Engineer: The site on our target, an amidase domain-containing protein from Bacillales, is mostly loops, mixing aromatic rings and prolines with exposed backbone and a few charges. How does a nanobody cover the greasy parts while satisfying the polar ones?

The target sequence is: MTYDRQKAVSYANMWWNKPNPQYIYFGNEDCTNYVSQCLYAGGAPMKYWKDRNTGWWYRFSSPPSYSFSWAVAHSLKVFLEKSISGVKGVPVEHPQQLEAGDVICYDFDGDGRWQHNALVVGFNARGEPLINTHSYNRTHAHWALRDSPAHTAKTKYAFFHIVI

The starting nanobody is: QVQLVETGGGLVQPGGSLKLSCAASGSISSFSETGWYRQAPGKQRELVATMDTIGKKYSEDSVKGRFTISRDNAKNTVYLQMNSLKPEDTAVYYCNALRLFFGVFEYWGQGTQVTVSS

Co-folded model of the target and the binder:
């Protein structure tokens, strides 16, 4: 099974400015939930567990339930980095190595706590990644997010090439 | 540190009603999700009802139409209106809240006993 980057990007472009009603919505803290939905739309298989701290999953039951890696920026970053089966994040050193459908994680304060995630949806004329994200609803924004009020001089990035 | 305190439990006859309250020591508008769980003797704790940040309500099938979650942000209180109570609703009911910003913070109340018997 191969990650369908076009389906992930199509999903990202459909839902960047509104919540998908099939899912729970976290308002101002929806960035990870949105990125997880994009990955799933691209064919990333869920890894279900009874424990919310383990795996990467969303259950469509009523009430819905989900792993913390599905909904929390730090937890998704750690999951992608450590995953050895299903959806994985292969770290790359430079943003130019990313492809559409890949994920960027942000540590705005440089303190080891990952606060934000975004999905790569395209590239500008210079070949720099453009991203979509929620909560600061953004489409085709520059990957570095230097215009974000959360951005600081200490900001660190994790660039993940997504594979299934 | 947020504290959650449940009130409103008690003994009620089948078919009766109770309204549970969960008072939070801080603003509930900052929670990513609020909800009610219950635990009957000898059973695992189960999710009964939740509410997301935009006020969308969810309830599990066995209580749907009978139990309604709600909240009052000005009073920092979450409610569970329980109607048409049945003996199988007998359990300790727990208020739960999640804050998912910058990490996972989960808060639980101490629980309030609901007993439905004739």
């Amino acid at each position: 099974m191969t990650y369908d980057r076009q389906k992930a990007v199509s999903y990202a472009n459909m839902w960047w400015n509104k919540p998908n009603p099939q899912y729970i919505y976290f308002g101002n803290e929806d960035c990870t939930n949105y990125v997880s939905q994009c990955l799933y739309a691209g064919g990333a298989p869920m890894k279900y567990w009874k424990d919310r701290n383990t795996g990467w999953w969303y259950r469509f039951s009523s009430p819905p339930s989900y792993s913390f890696s599905w909904a929390v920026a730090h937890s998704l970053k750690v999951f992608l980095e450590k995953s050895i089966s299903g959806v994985k994040g292969v770290p790359v050193e430079h943003p130019q190595q990313l492809e559409a459908g890949d994920v960027i994680c942000y540590d705005f304060d440089g303190d080891g706590r990952w606060q934000h995630n975004a999905l790569v949806v395209g590239f500008n004329a210079r070949g720099e990644p453009l991203i979509n994200t929620h909560s600061y609803n953004r489409t085709h924004a520059h990957w570095a997010l230097r215009d974000s009020p959360a951005h600081t001089a200490k900001t660190k990035y994790a660039f993940f090439h997504i594979v299934i | 540190q947020v504290q959650l305190v449940e009130t409103g439990g008690g003994l009620v006859q089948p078919g009766g009603s109770l309204k549970l309250s969960c008072a939070a020591s801080g603003s509930i508008s900052s929670f990513s999700e609020t909800g009610w769980y219950r635990q009957a003797p000898g059973k695992q704790r189960e999710l009964v009802a939740t509410m997301d940040t935009i006020g969308k309500k969810y309830s599990e099938d066995s209580v749907k139409g009978r139990f309604t979650i709600s909240r009052d942000n000005a009073k920092n209180t979450v409610y569970l209106q329980m109607n048409s109570l049945k003996p199988e609703d007998t359990a300790v009911y727990y208020c739960n809240a999640l804050r998912l910003f910058f990490g996972v913070f989960e808060y639980w109340g101490q629980g309030t006993q609901v007993t439905v018997s004739s």

Analyst: None of these binders has been made or assayed, so every structure and binding effect is a prediction. Numbering runs sequentially along each chain, without an antibody scheme. Initially, the binder's CDR1 and CDR2 lie along the target's Ile24 to Glu29 stretch, CDR2 also meets target Pro63 and Pro64, and CDR3 reaches target Phe68, Val72 and Arg113. Each round is compared with the baseline, the best design so far.

Engineer: What happens with Thr53 to Arg and Ile54 to Ser in CDR2, plus Leu100 to Met in CDR3?

Analyst: Predicted binding is sharply reduced, with no reliable pose. In the baseline, Thr53 hydrogen-bonds to the target backbone at Tyr25 and Gly27, Ile54 rests on target Tyr25, and Leu100 contacts target Phe26, Phe68 and Val72. Losing a short hydroxyl side chain and altering two hydrophobic contacts could each be costly.

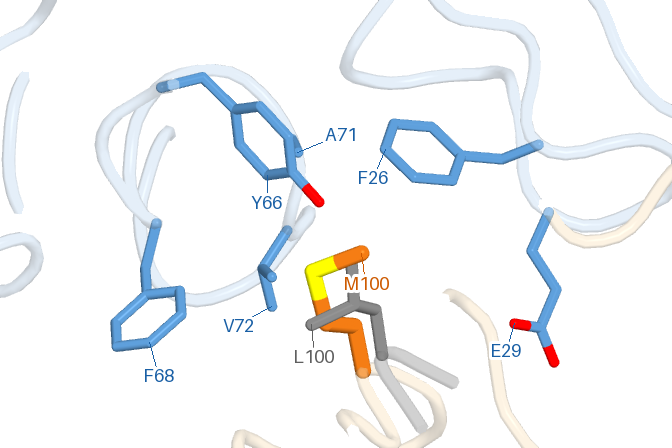
Leu100 to Met near target Phe26, Phe68 and Val72, with the old side chain gray, the new one orange and target residues blue. Here and below, any dashes link polar atoms that lie close in one sampled model; a bond that most other predictions lack is treated as absent in the text.

Engineer: And Glu33 to Ala in CDR1, with Lys56 to Gln and Val104 to Pro?

Analyst: The modelled interface improves, and this becomes the baseline. Ala33 gives up glutamate's hydrogen bond to target Tyr66 and only grazes target Ile24. Position 56 moves its hydrogen bond from the backbone of target Pro21 to that of Tyr23, while Pro104 keeps valine's contacts with target Phe68 and Val72. Binder Leu100 leaves Phe68, but Asp52 and Thr53 gain backbone bonds to target Tyr25. A better-seated CDR2 may explain the gain, though no single mutation can be credited.

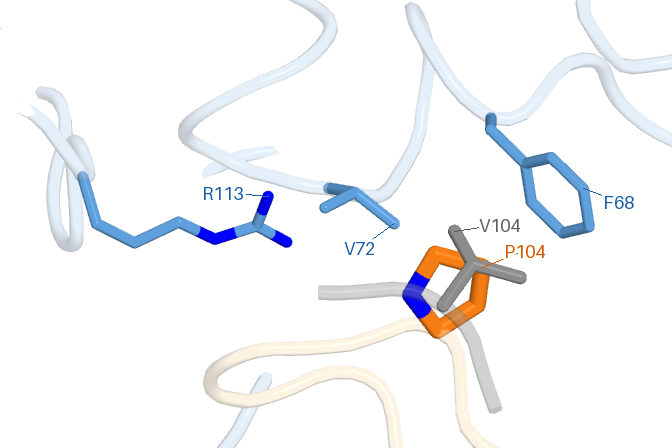
Val104 to Pro beside target Phe68, Val72 and Arg113.

Engineer: Within CDR3, how about Arg99 to Thr, Leu100 to Tyr and Phe102 to Ser?

Analyst: The set is predicted to be very harmful, and the binder finds no convincing position. Baseline Arg99 only brushes target Glu29, but Leu100 sits against target Phe26, Glu29, Ala71 and Val72, and Phe102 against target Gln115. Serine would remove a broad packing surface just as tyrosine adds bulk nearby.

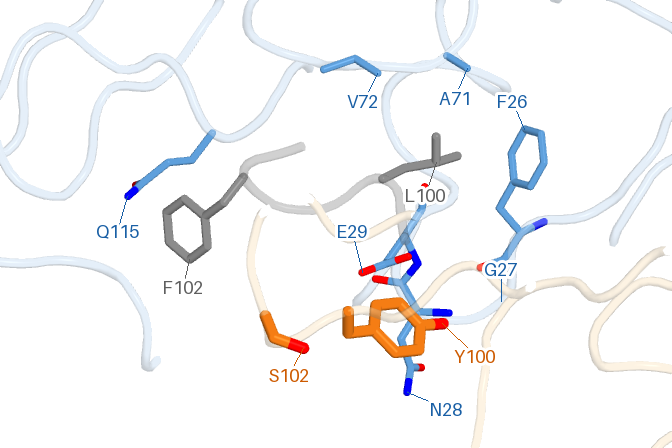
Leu100 to Tyr and Phe102 to Ser, overlaid on the baseline pose near target Phe26, Val72 and Gln115.

Engineer: What about Gly103 to Tyr with Pro104 to Leu?

Analyst: Predicted binding is essentially unchanged, so the baseline stays. Tyr103 reaches target His74, Leu104 keeps target Phe68 but not Val72, and binder Arg99 gains a salt bridge to target Glu29. Meanwhile, binder Phe101 lets go of Glu29, and positions 102 and 103 lose their backbone bonds to target Arg113. The gains and losses appear to cancel.

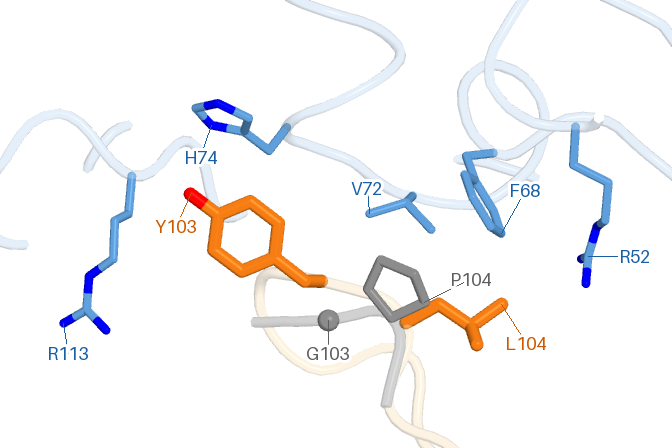
Gly103 to Tyr and Pro104 to Leu among target Phe68, Val72, His74 and Arg113.

Engineer: Suppose we pair Ser59 to Leu with Leu100 to Tyr?

Analyst: The modelled interface deteriorates badly. Position 59 keeps its backbone bond to target Ser62. Tyr100 adds packing on target Tyr66 and Phe68 and hydrogen bonds to Arg52 and Tyr66, but binder Phe102 and Gly103 lose their bonds to target Arg113. The larger ring may displace CDR3, although a cost from Leu59 cannot be excluded.

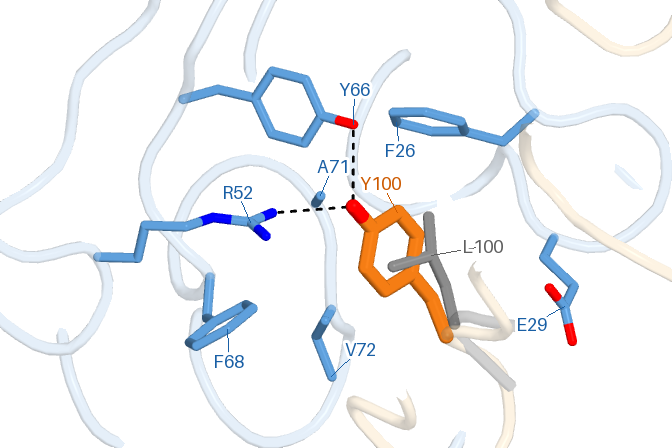
Leu100 to Tyr among target Phe26, Arg52, Tyr66 and Phe68.

Engineer: How do Ser32 to Ile, Asp52 to Trp and Phe101 to Lys fare?

Analyst: Together they are predicted to be severely harmful, leaving no trustworthy pose. Baseline Ser32 hydrogen-bonds to target Glu29, Asp52 bonds to the target's Tyr25 backbone, and Phe101 lies against Glu29. Isoleucine has no hydroxyl to offer, and tryptophan probably cannot fit where aspartate does.

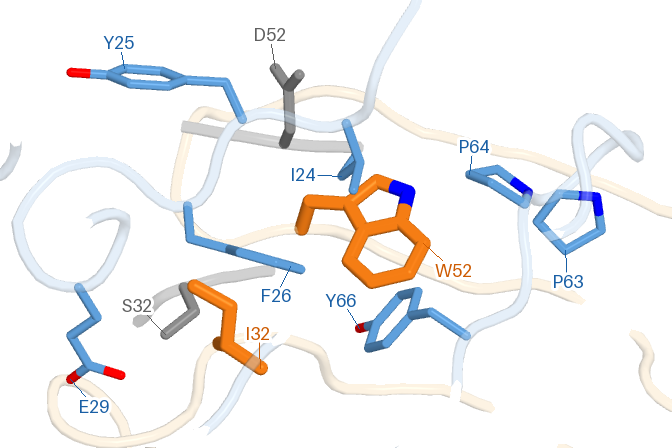
Asp52 to Trp and Ser32 to Ile near target Ile24, Tyr25, Phe26 and Glu29.

Engineer: What comes of Thr50 to Phe, Gly103 to Val and Pro104 to Tyr?

Analyst: They are predicted to be harmless but bring no clear gain, so they are not kept. Position 50 moves from target Pro63 to Ile24, and Val103 skims target Val72. Tyr104 hydrogen-bonds to target Arg52 and packs against Tyr66 and Phe68. However, binder Glu106 loses its salt bridge to that arginine, and the backbone bonds to target Arg113 go. This looks like another even trade.

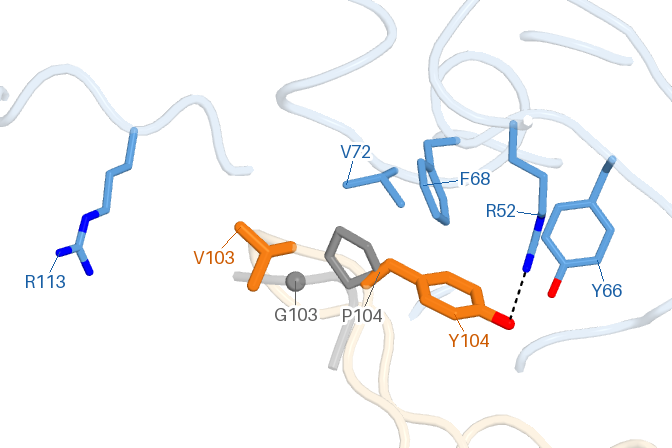
Pro104 to Tyr and Gly103 to Val near target Arg52, Tyr66, Phe68 and Val72.

Engineer: And Thr50 to Ser with Leu98 to Lys?

Analyst: Predicted binding is greatly reduced, and the placement becomes uncertain. Baseline Thr50 touches target Pro63, while Leu98 hardly reaches target Tyr66. Such light contacts do not explain the loss, though lysine might put a charge somewhere poorly solvated.

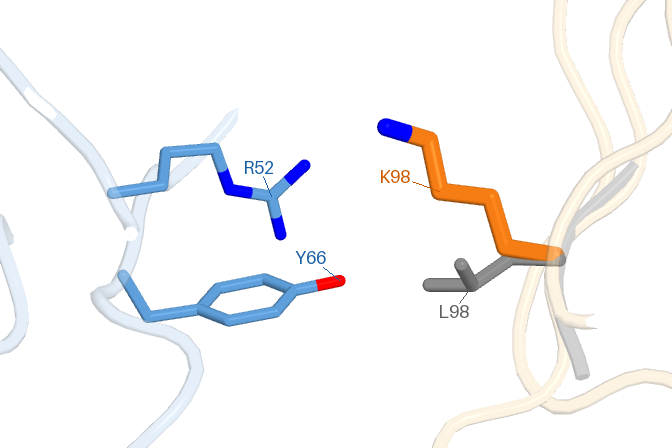
Leu98 to Lys, overlaid on the baseline pose near target Arg52 and Tyr66.

Engineer: What about Arg99 to Leu with Gly103 to Ser?

Analyst: This pair is predicted to be very harmful, with no dependable pose. Leucine removes a positive charge near target Glu29, and baseline Gly103 bonds through its backbone to target Arg113. Since position 103 has already accepted tyrosine and valine, I suspect Arg99 matters more than its faint contact suggests.

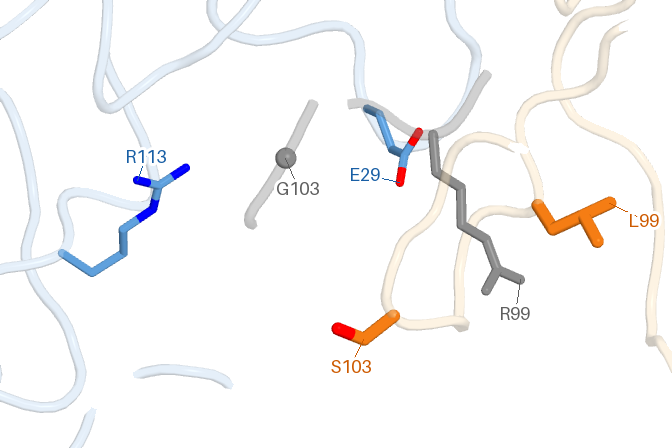
Gly103 to Ser and Arg99 to Leu, overlaid on the baseline pose near target Glu29 and Arg113.

Engineer: How about Ser32 to Asn, Tyr58 to Leu and Arg99 to Leu?

Analyst: Again predicted binding is heavily reduced, and no pose is credible. Baseline Tyr58 spans target Ile24, Pro63 and Pro64. Aromatic faces pack well against proline rings, and leucine would cover less of them. The two mutations near target Glu29 could equally be responsible.

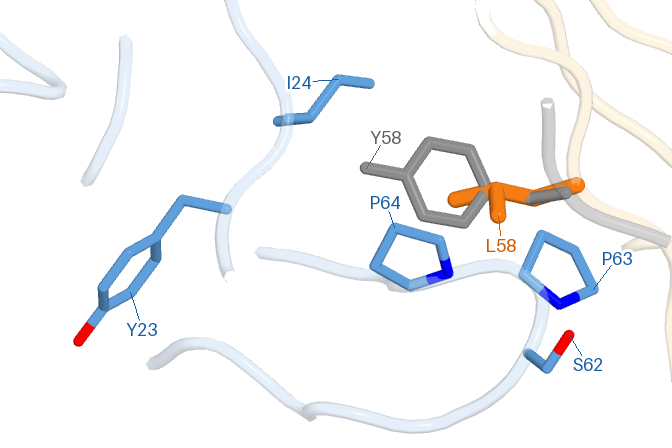
Tyr58 to Leu beside target Ile24, Pro63 and Pro64.

Engineer: What follows from Thr53 to Phe, Phe102 to Leu and Pro104 to Ile?

Analyst: The modelled interface deteriorates so much that no clear pose remains. Baseline Thr53 nestles against target Phe26 and Gly27 while bonding to that loop's backbone. Phenylalanine, like arginine earlier, may be too large there. The contacts of binder 102 with target Gln115, and of 104 with target Phe68 and Val72, are also at stake.

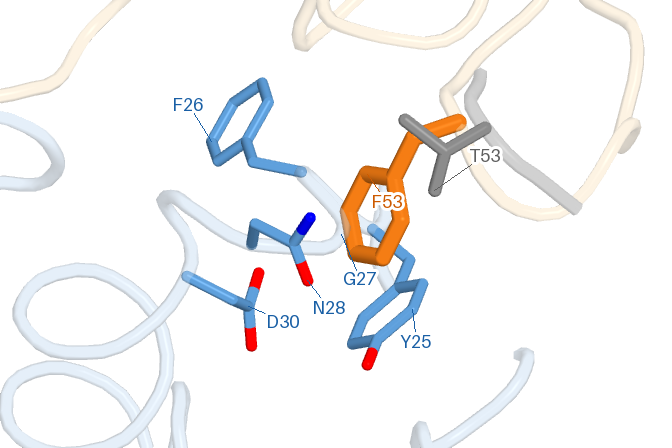
Thr53 to Phe, overlaid on the baseline pose near target Tyr25, Phe26 and Gly27.

Engineer: And Ser32 to Tyr with Phe102 to Met?

Analyst: They are predicted to be strongly harmful. Tyr32 makes no lasting contact, forfeiting serine's hold on target Phe26 and Glu29, and binder Thr53 loses its backbone-to-backbone bond with target Tyr25. Met102 keeps the bond to target Arg113 and packs against Arg113 and Gln115, so position 32 seems the likelier cause.

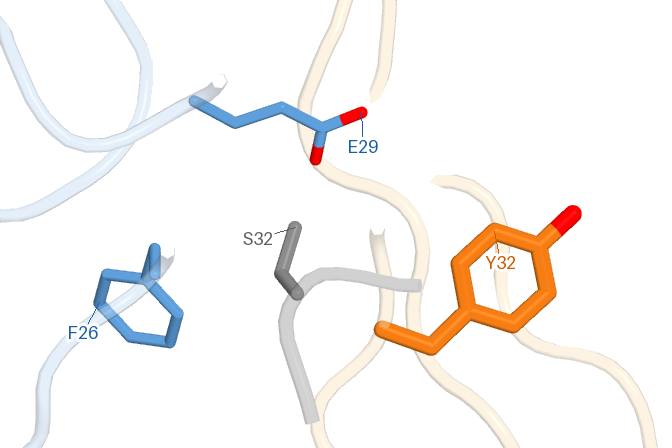
Ser32 to Tyr beside target Phe26 and Glu29.

Engineer: What about Ser32 to Arg with Arg99 to Lys?

Analyst: Predicted binding is steeply reduced, without a reliable pose. Both baseline residues lie by target Glu29, and both replacements are positive, so opposite charge alone appears insufficient. Arginine may not fit serine's space, and lysine cannot reproduce arginine's hydrogen-bond geometry.

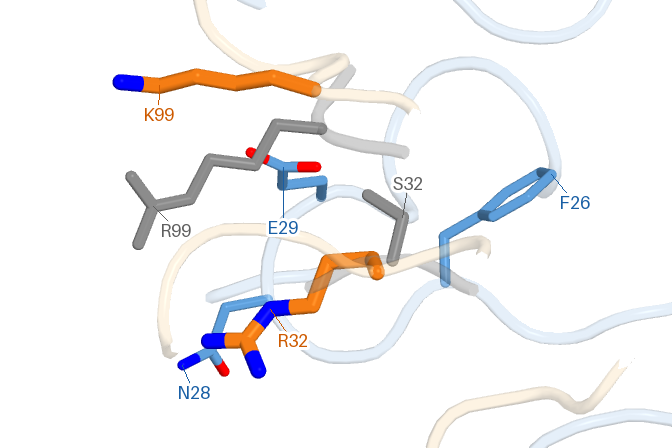
Ser32 to Arg and Arg99 to Lys near target Phe26, Asn28 and Glu29.

Engineer: How do Ser32 to Phe and Ala33 to Met behave?

Analyst: The pair is predicted to be highly harmful, and the binder does not settle on the target. Phenylalanine cannot make serine's bond to target Glu29, and methionine adds bulk where alanine just reaches target Ile24. Crowding against this target loop is plausible.

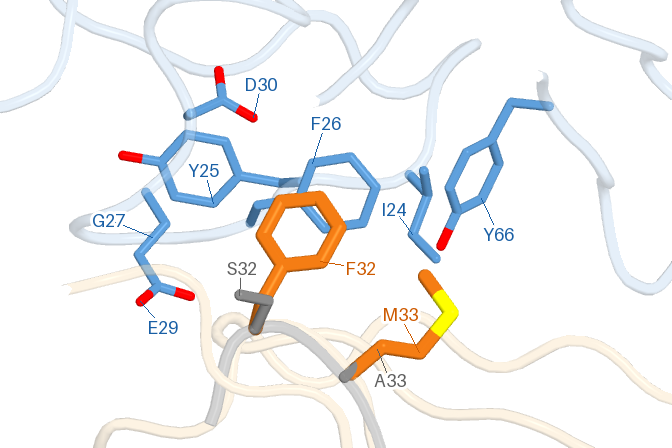
Ser32 to Phe and Ala33 to Met, overlaid on the baseline pose near target Ile24, Phe26 and Glu29.

Engineer: What of Thr50 to Ile, Leu100 to Phe and Glu106 to Ile?

Analyst: Predicted binding is reduced, though less drastically. Ile50 adds target Pro64 to its Pro63 contact, and Phe100 adds target Tyr66 to leucine's partners. Ile106 trades the salt bridge with target Arg52 for packing on Phe68. The extra hydrophobic contact apparently fails to repay the lost charge pair or a poorer fit at 100.

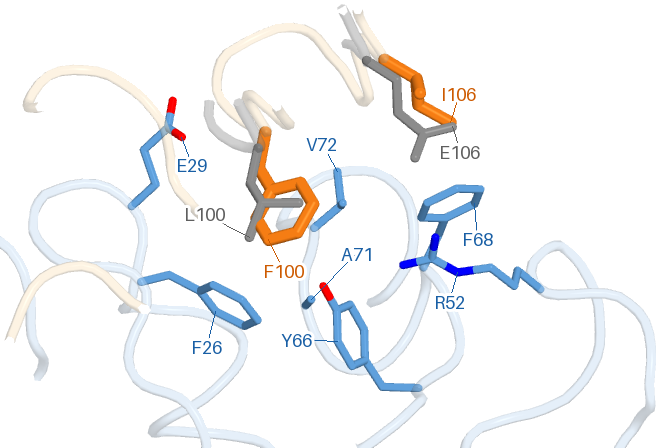
Leu100 to Phe and Glu106 to Ile among target Phe26, Arg52, Tyr66 and Phe68.

Engineer: And Phe102 to Trp with Gly103 to Arg?

Analyst: This pair is predicted to be helpful and becomes the baseline. Trp102 lies across target His74, Arg113 and Gln115, where phenylalanine packed only against Gln115. Arg103 scarcely meets target Val72. The backbone bonds to Arg113 disappear, as do binder Phe101's bond to target Glu29 and Glu106's salt bridge. The broad indole may outweigh those losses, but the two mutations are not separated.

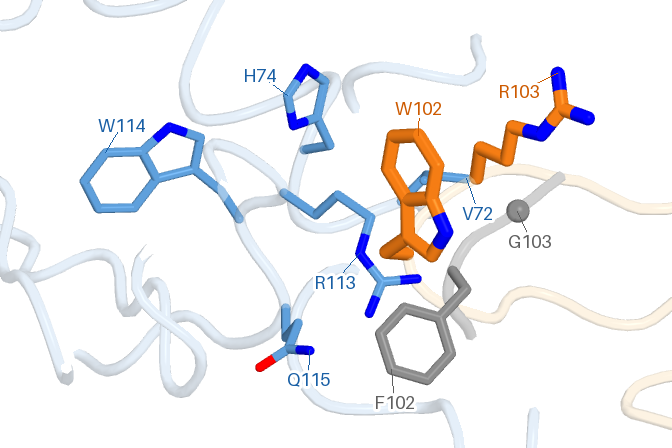
Phe102 to Trp and Gly103 to Arg near target Val72, His74, Arg113 and Gln115.

Engineer: Which design comes out best overall?

Analyst: The one carrying Glu33 to Ala, Lys56 to Gln, Phe102 to Trp, Gly103 to Arg and Val104 to Pro. Its predicted binding is greatly improved over the start, and its modelled interface is confident.

Its sequence is: QVQLVETGGGLVQPGGSLKLSCAASGSISSFSATGWYRQAPGKQRELVATMDTIGQKYSEDSVKGRFTISRDNAKNTVYLQMNSLKPEDTAVYYCNALRLFWRPFEYWGQGTQVTVSS

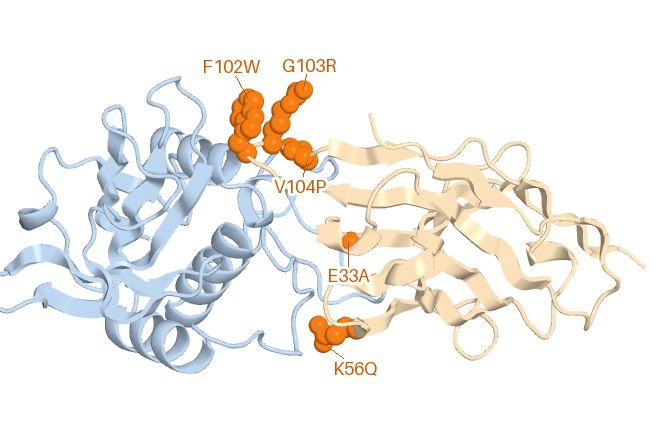
The final complex, with the target pale blue, the binder pale orange and side chains that differ from the start as orange spheres.

Engineer: So what does this target want from a binder?

Analyst: The predictions favor small polar residues along the target's Tyr25 to Glu29 loop, namely binder Ser32, Asp52 and Thr53, with Gln56 bonding to the backbone at target Tyr23. They favor hydrophobic cover around these bonds: binder Ile54 on target Tyr25, Tyr58 on Pro63 and Pro64, Leu100 on Phe26, and Pro104 on Phe68 and Val72. A broad aromatic at binder 102 appears to suit target His74, Arg113 and Gln115, while 103 and 104 accept varied side chains.

They argue against enlarging binder positions 32, 52, 53 or 100, replacing Arg99, or charging position 98, although each warning comes from combined mutations. Added contacts alone do not ensure better predicted binding, and the designs that improve keep their hydrogen bonds to that target loop's backbone.